The target was a DUF1540 domain-containing protein from Enterococcus.

Target sequence: MAIYYFNKKTDARGNHEVHVISCTHCPEDALFIGVFSTCEEALHKASTTHTSKSFDGCRYCCKDCHNG

Starting nanobody binder, numbered sequentially rather than by an antibody scheme: QVQLVESGGGLVQAGGSLRLSCAASGRTSSISVIGWFRQAPGKEREIVGAISWSRGLTYYADSVRGRVTISRDYAQNTVYLQMNSLKPEDTAVYYCAAEGDYAYAGVMSADEYSYWGQGTQVTVSS

Modelled complex:
């Protein structure tokens, strides 16, 4: 289980990056998603909660979910 | 190496407050997260909450949410656990722990932290 946040700002492709709490690339003003076993679960929760936003996994801490 | 030293434990009456400190030394620039854990007699260590070292993002376990606050003094390499509205069920040895791998997703379990303090006893009397 890990603790997930997303970046308030979007990347160049318009996606909000998802990070674990320990990630040094997670910004100070990130928004909490929840506690999950996988980044796929975190992305799903974020997407269903924030239907107007798009999400992508951080290339470092969420490699399996990174597409950008 | 990172060394962690807890302080601030003691005896407090139910409803009271206590602030624990976790002082980090050594290669503190390698720390990515500090977790607070507690272990009651006969139980496994359980997470109380966590704070990202450089970013200050916090997490609190449901059992303590609304009653605890984790903060840091980054300049002094110290993390605090402020506990309010203490209950006898909060009686435990409290530990701080550190992990340096920023990509390591599993920070909820004690087994996932590399460095530990000695622990400080908190006893809440009714």
């Amino acid at each position: 289980m890990a603790i997930y946040y997303f970046n308030k700002k979007t990347d160049a492709r318009g996606n909000h990056e998802v990070h674990v709490i320990s990630c040094t690339h997670c910004p100070e003003d990130a928004l909490f998603i929840g506690v999950f076993s996988t980044c796929e679960e975190a992305l799903h929760k974020a997407s269903t909660t924030h239907t107007s936003k798009s999400f992508d996994g951080c290339r470092y801490c969420c490699k399996d979910c990174h597409n950008g | 190496q990172v060394q962690l030293v807890e302080s601030g434990g003691g005896l407090v009456q139910a409803g009271g407050s206590l602030r624990l400190s976790c002082a980090a030394s050594g290669r503190t620039s390698s720390i990515s997260v500090i977790g607070w854990f507690r272990q009651a007699p006969g139980k496994e260590r359980e997470i109380v909450g966590a704070i990202s070292w450089s970013r200050g993002l916090t997490y609190y376990a449901d059992s303590v949410r609304g009653r605890v606050t984790i903060s840091r003094d980054y300049a002094q390499n110290t993390v605090y656990l402020q506990m309010n509205s203490l209950k006898p069920e909060d009686t435990a040895v409290y530990y701080c722990a550190a992990e340096g791998d920023y990509a390591y997703a599993g920070v909820m379990s004690a087994d996932e932290y590399s460095y530990w303090g000695q622990g400080t006893q908190v006893t809440v009397s009714s």

All structures and binding outcomes were predicted computationally, not measured.

With valine in place of Thr58 and leucine in place of Ala103, the binder was predicted to bind about as before. Its CDR2 residue 58 still hydrogen-bonded to target Tyr5 through the backbone, which needs no threonine hydroxyl. Leu103 in CDR3 reached target Tyr60 without evident benefit. The starting design remained the reference.

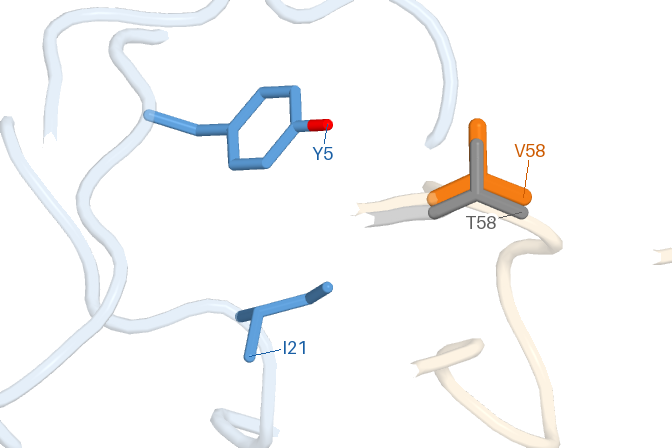
Valine (orange) in place of binder Thr58 (gray), with target Tyr5 and Ile21 (blue). Throughout, dashed lines are the polar contacts of just the one model drawn; the text follows the consensus of the predictions, so the two can differ.

Due to methionine in place of Leu57 and valine in place of Tyr59, the predicted interaction was undermined. These CDR2 positions had covered largely hydrophobic surface, Leu57 against target Tyr5, Ile21 and Cys26, and Tyr59 against target Ile3, Phe32 and Val35. The variant could not be placed reliably, perhaps because valine was too small to replace the ring.

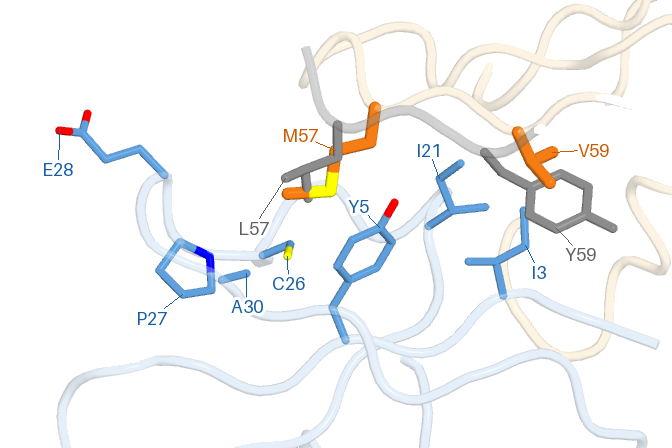
Methionine and valine in place of Leu57 and Tyr59, with target Ile3, Tyr5, Ile21 and Cys26.

Threonine in place of Ser52 and proline in place of Arg55 were examined next in CDR2. Predicted binding was diminished, and no dependable arrangement emerged. Ser52 had rested against target Ile21, while Arg55 had contacted target Glu28 and hydrogen-bonded to the backbone of Thr24 and Cys26. Proline cannot donate such bonds, although either substitution could have been responsible.

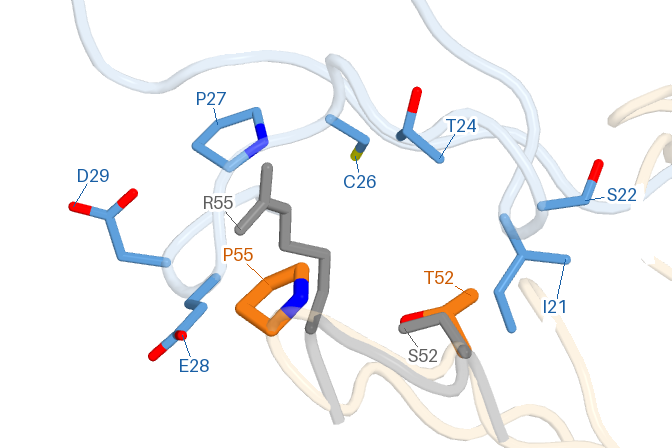
Threonine and proline in place of Ser52 and Arg55, overlaid on the reference pose with target Ile21, Thr24, Cys26 and Glu28.

Lysine in place of Arg55 and methionine in place of Tyr59, when introduced into the reference, shifted predicted binding unfavorably. The binding mode became uncertain. Keeping a positive charge at 55 was thus insufficient in this pair, possibly because flexible methionine substituted poorly for a broad aromatic face.

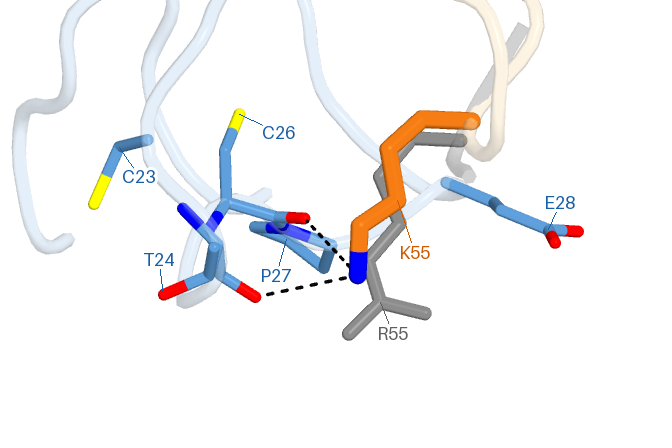
Lysine in place of Arg55, with target Thr24, Cys26 and Glu28.

Relative to the reference, isoleucine in place of Val33 and valine in place of Arg55 seemed to favor complex formation in the model. Ile33 in CDR1 kept the contact with target Ser22 and extended to Ile21. Val55 touched target Glu28 but gave up arginine's hydrogen bonds, so those were evidently dispensable here. The added hydrophobic contact may have helped, and this variant became the reference.

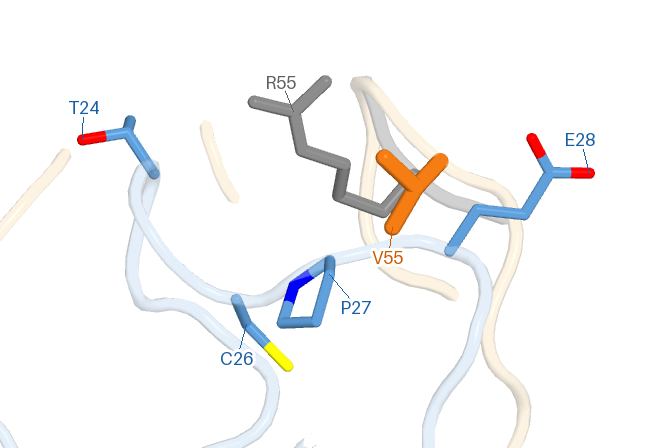
Valine in place of Arg55, with target Thr24, Cys26 and Glu28.

Isoleucine in place of Val55 and tryptophan in place of Ala105 were flagged for a possible large loss of predicted affinity. Val55 had lain against target Glu28, and Ala105 in CDR3 had only grazed target Met1, Ala2 and Val20. No convincing complex resulted. A bulky indole may not have fitted where a methyl group sat.

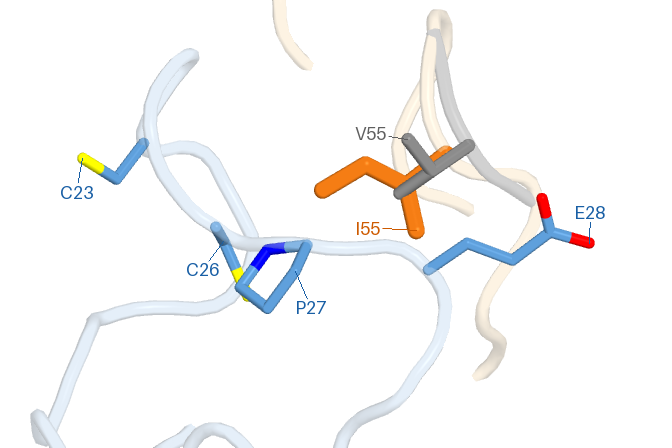
Isoleucine in place of Val55, overlaid on the reference pose with target Cys26, Pro27 and Glu28.

With glycine in place of Ser52, glutamate in place of Asp101 and leucine in place of Ala105, the binder was predicted to bind more loosely. Gly52 scarcely reached target Ile21, Leu105 only brushed the target's N-terminus, and residue 101 still made no lasting contact. Binder Tyr104 gained target Val20 and Cys23, but Ile33 lost Ile21 and Ser22, suggesting a weaker hold on that loop in the model.

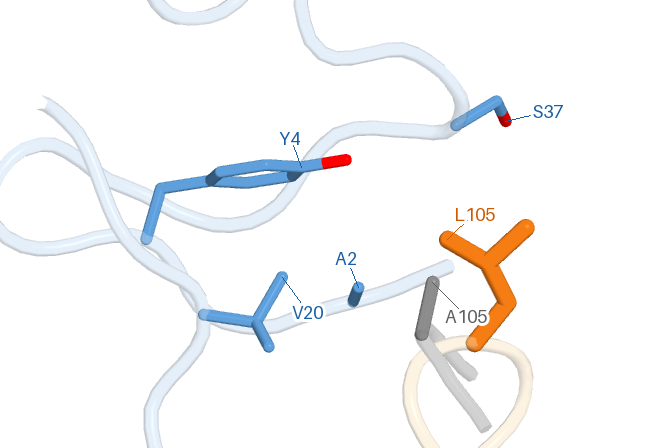
Leucine in place of Ala105, with target Ala2, Tyr4, Val20 and Ser37.

Due to arginine in place of Ile33, histidine in place of Tyr59 and phenylalanine in place of Tyr104, the predicted interaction was severely undermined. The variant found no settled position. Tyr104 had made no persistent contact, so the likelier cause was the added polarity beside target Ile21 and the Ile3, Phe32 and Val35 patch.

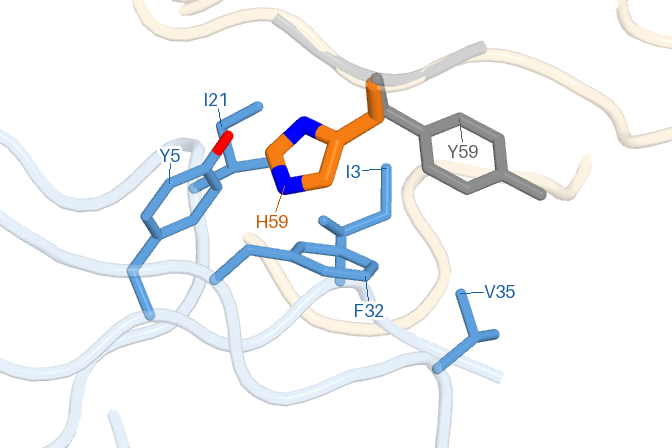
Histidine in place of Tyr59, overlaid on the reference pose with target Ile3, Phe32 and Val35.

Arginine in place of Ser52, leucine in place of Thr58 and tryptophan in place of Tyr102 were then examined. Predicted binding was greatly diminished, with no trustworthy placement. The original residues had met target Ile21, Tyr5 and Tyr60, respectively. All three replacements were larger, so crowding was plausible but could not be traced to one.

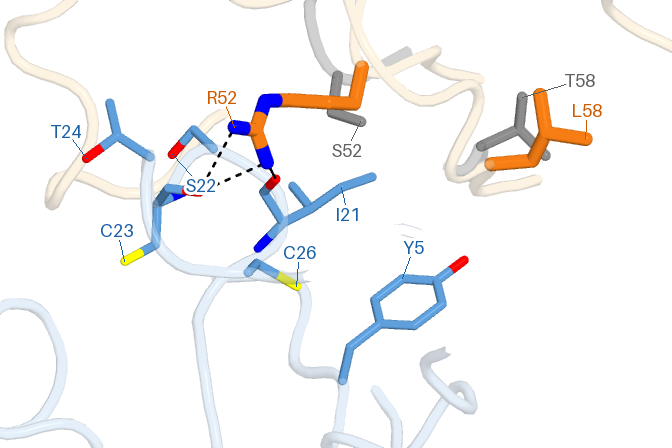
Arginine and leucine in place of Ser52 and Thr58, with target Tyr5, Ile21 and Ser22.

Lysine in place of Ser52 and proline in place of Gly106, once placed in the reference, moved predicted binding in an unfavorable direction. Lys52 kept the contact with target Ile21 and added hydrogen bonds to the backbone of Ile21 and Cys23, yet binder Ile33 lost target Ser22. In CDR3, Gly106 had skimmed target Met1 and Ala2, whereas Pro106 skimmed only Met1 and may have constrained the loop.

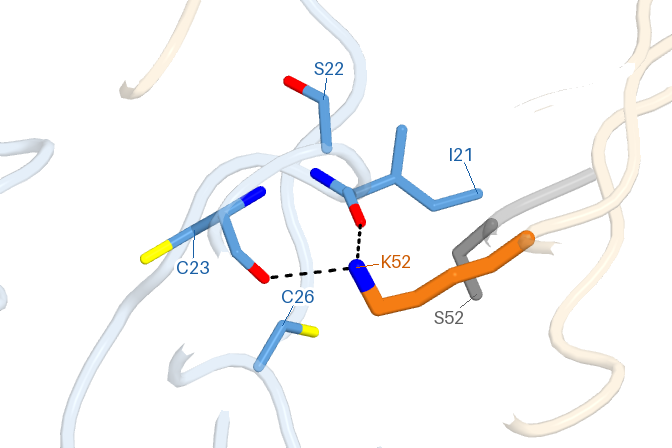
Lysine in place of Ser52, with target Ile21, Ser22 and Cys23.

Compared with the reference, threonine in place of Ser32, lysine in place of Tyr102 and asparagine in place of Ala103 appeared to favor the modelled complex. Thr32 in CDR1 lightly touched target Thr24 as well as Ser22. Residue 102 lost target Tyr60, residue 103 still had no steady partner, and binder Tyr104 settled against target Cys23. These modest changes did not clearly explain the gain. The variant was carried forward as the reference.

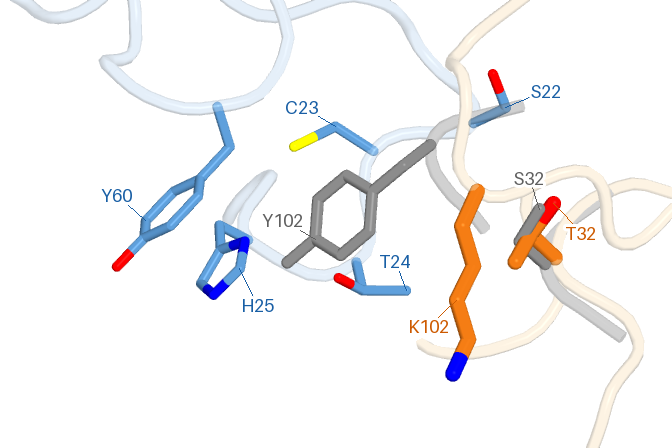
Threonine and lysine in place of Ser32 and Tyr102, with target Ser22, Thr24 and Tyr60.

Tryptophan in place of Leu57, asparagine in place of Ala105 and tryptophan in place of Met108 raised a flag for a possible steep drop in predicted affinity. Trp57 kept leucine's partners, added target Cys26 and Pro27, and hydrogen-bonded to the Pro27 backbone. The Asn105 backbone bonded to target Ser22, and Trp108 retained target Met1, Ile3 and Val35. Binder Val55 traded target Pro27 for Cys26, and Val107 lost target Ile3. The contacts left so large a decline unexplained.

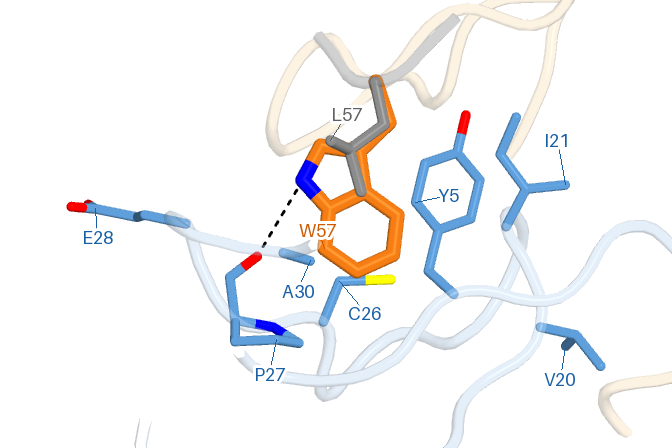
Tryptophan in place of Leu57, with target Tyr5, Ile21, Cys26, Pro27 and Ala30.

With glutamine in place of Val55 and glycine in place of Val107, the binder was expected to bind much more tightly. Gln55 preserved contact with target Pro27 and Glu28 while hydrogen-bonding to the backbone of Cys23 and Cys26. Gly107 largely relinquished target Ile3, but neighboring Gly106 formed a backbone-to-backbone bond with it, perhaps because CDR3 could now approach more closely. Binder Thr32 and Ala105 also gained hydrogen bonds to target Ser22, although Ile33 and Leu57 lost target Ile21. Both substitutions entered the reference, their contributions unseparated.

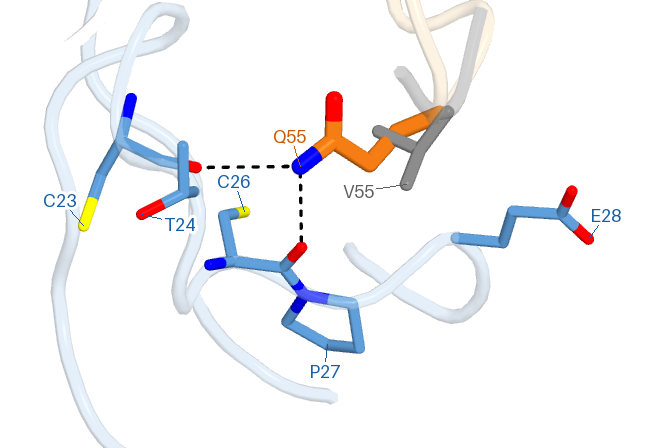
Glutamine in place of Val55, with target Cys23, Cys26, Pro27 and Glu28.

Due to tyrosine in place of Ile33 and methionine in place of Thr58, the computed interaction was badly undermined. Both positions kept their contacts, with target Ser22 and Tyr5 respectively. However, binder Thr32 lost its hydrogen bond and packing with Ser22, and Ser52 lost target Ile21, suggesting that added bulk had displaced these neighbors.

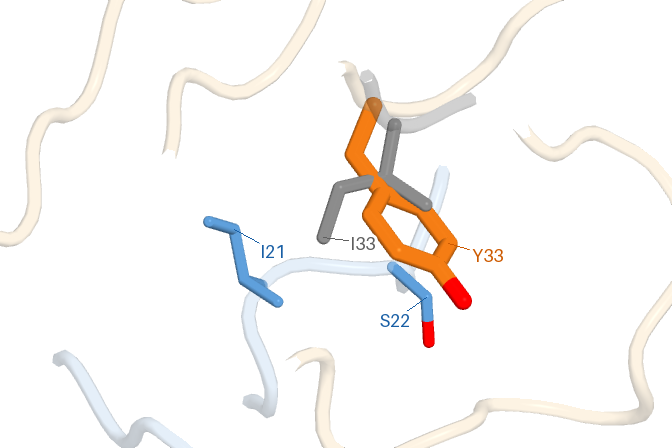
Tyrosine in place of Ile33, with target Ile21 and Ser22.

Asparagine in place of Ser52 and lysine in place of Gly106 were examined together. Predicted binding was sharply diminished. Asn52 added a hydrogen bond to the target Ile21 backbone, but Lys106 leaned on target Met1 and Ala2 instead of pairing with Ile3. Binder Thr32 also left target Ser22, and Gln55 lost its bond to target Cys23. One new bond apparently could not offset these losses.

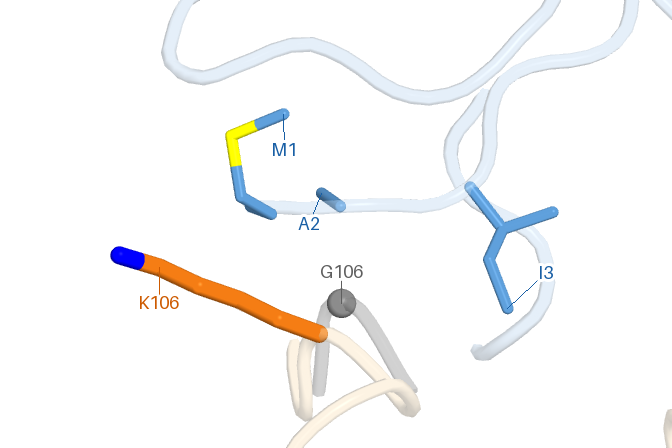
Lysine in place of Gly106, with target Met1, Ala2 and Ile3.

Methionine in place of Gln55 and leucine in place of Gly106, when put into the reference, shifted predicted binding very unfavorably. Met55 lay along target Cys26, Pro27 and Glu28 but lacked glutamine's hydrogen-bonding amide. Leu106 met target Met1 and, like lysine, forfeited the Ile3 bond, consistent with little room for a side chain there. Binder Leu57 regained target Ile21, while Thr32 lost target Ser22 and Met108 lost target Ala2.

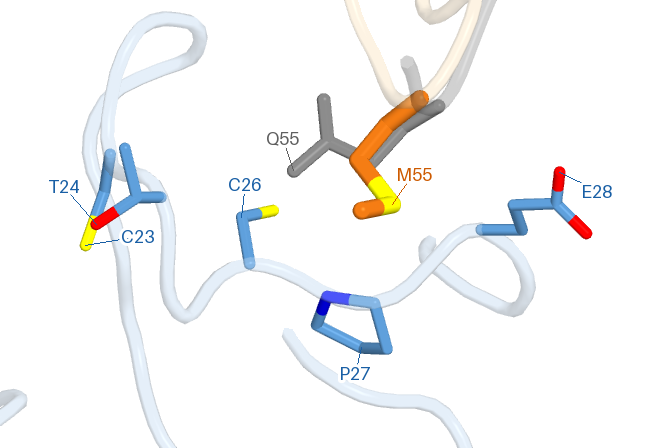
Methionine in place of Gln55, with target Cys23, Cys26, Pro27 and Glu28.

Relative to the reference, glycine in place of Thr32 and lysine in place of Tyr59 seemed to strongly disfavor the predicted complex, which had no well-defined geometry. Glycine removed the hydroxyl available to bond with the target Ser22 backbone. Lysine put a charge where tyrosine had covered target Ile3, Phe32 and Val35, probably a poor match for that hydrophobic patch.

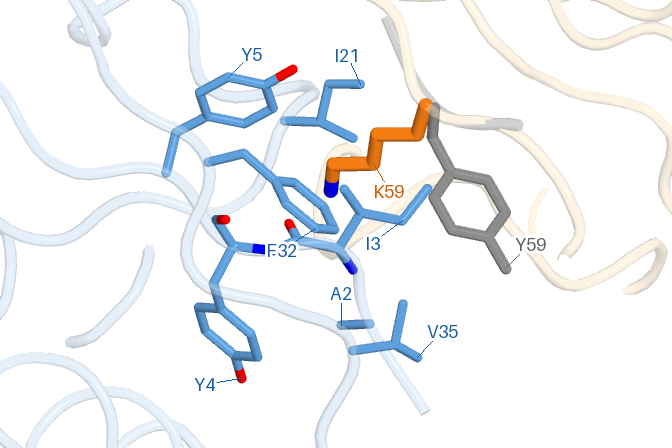
Lysine in place of Tyr59, overlaid on the reference pose with target Ile3, Phe32 and Val35.

The best design was the reference established by glutamine at 55 and glycine at 107, also carrying Thr32, Ile33, Lys102 and Asn103. It was predicted to bind far better than the starting nanobody, through a confidently modelled interface.

Final sequence: QVQLVESGGGLVQAGGSLRLSCAASGRTSSITIIGWFRQAPGKEREIVGAISWSQGLTYYADSVRGRVTISRDYAQNTVYLQMNSLKPEDTAVYYCAAEGDKNYAGGMSADEYSYWGQGTQVTVSS

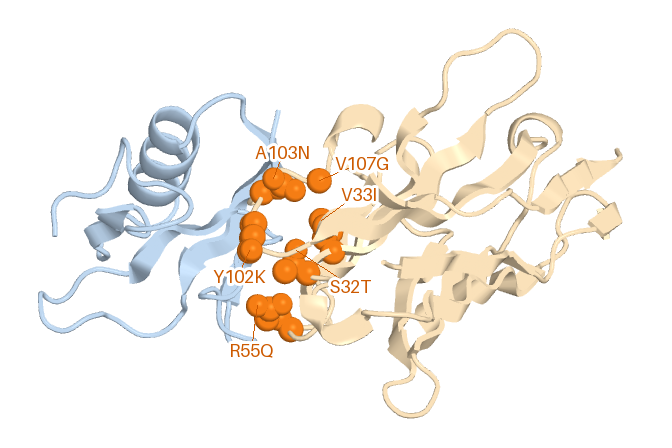
The final complex, with the target pale blue, the binder pale orange and side chains differing from the start as orange spheres.

Overall, the predictions favored hydrophobic cover over the target's strands and hydrogen bonds to its backbone. Binder Tyr59 and Met108 covered target Ile3 and Val35, with Tyr59 also reaching Phe32. Leu57 lay against target Tyr5 and Ala30, and Tyr104 against target Cys23, Tyr60 and Cys61. The target loop from Ile21 to Glu28 suited neutral polar side chains at binder positions 32 (threonine) and 55 (glutamine), supported by a small serine at 52 and an aliphatic residue at 33. Binder residues 58, 105 and 106 bonded through their backbones, with threonine or valine tolerated at 58, alanine favored at 105, and glycine at 106 and adjacent 107.

The predictions argued against replacing Tyr59, Ser52 or Gly106, enlarging Ala105, or placing long or bulky side chains at 33 and 58. Because substitutions were always combined, these preferences remained inferences. Extra contacts brought no predicted benefit in several variants that also lost existing ones, particularly at target Ile3 and Ser22.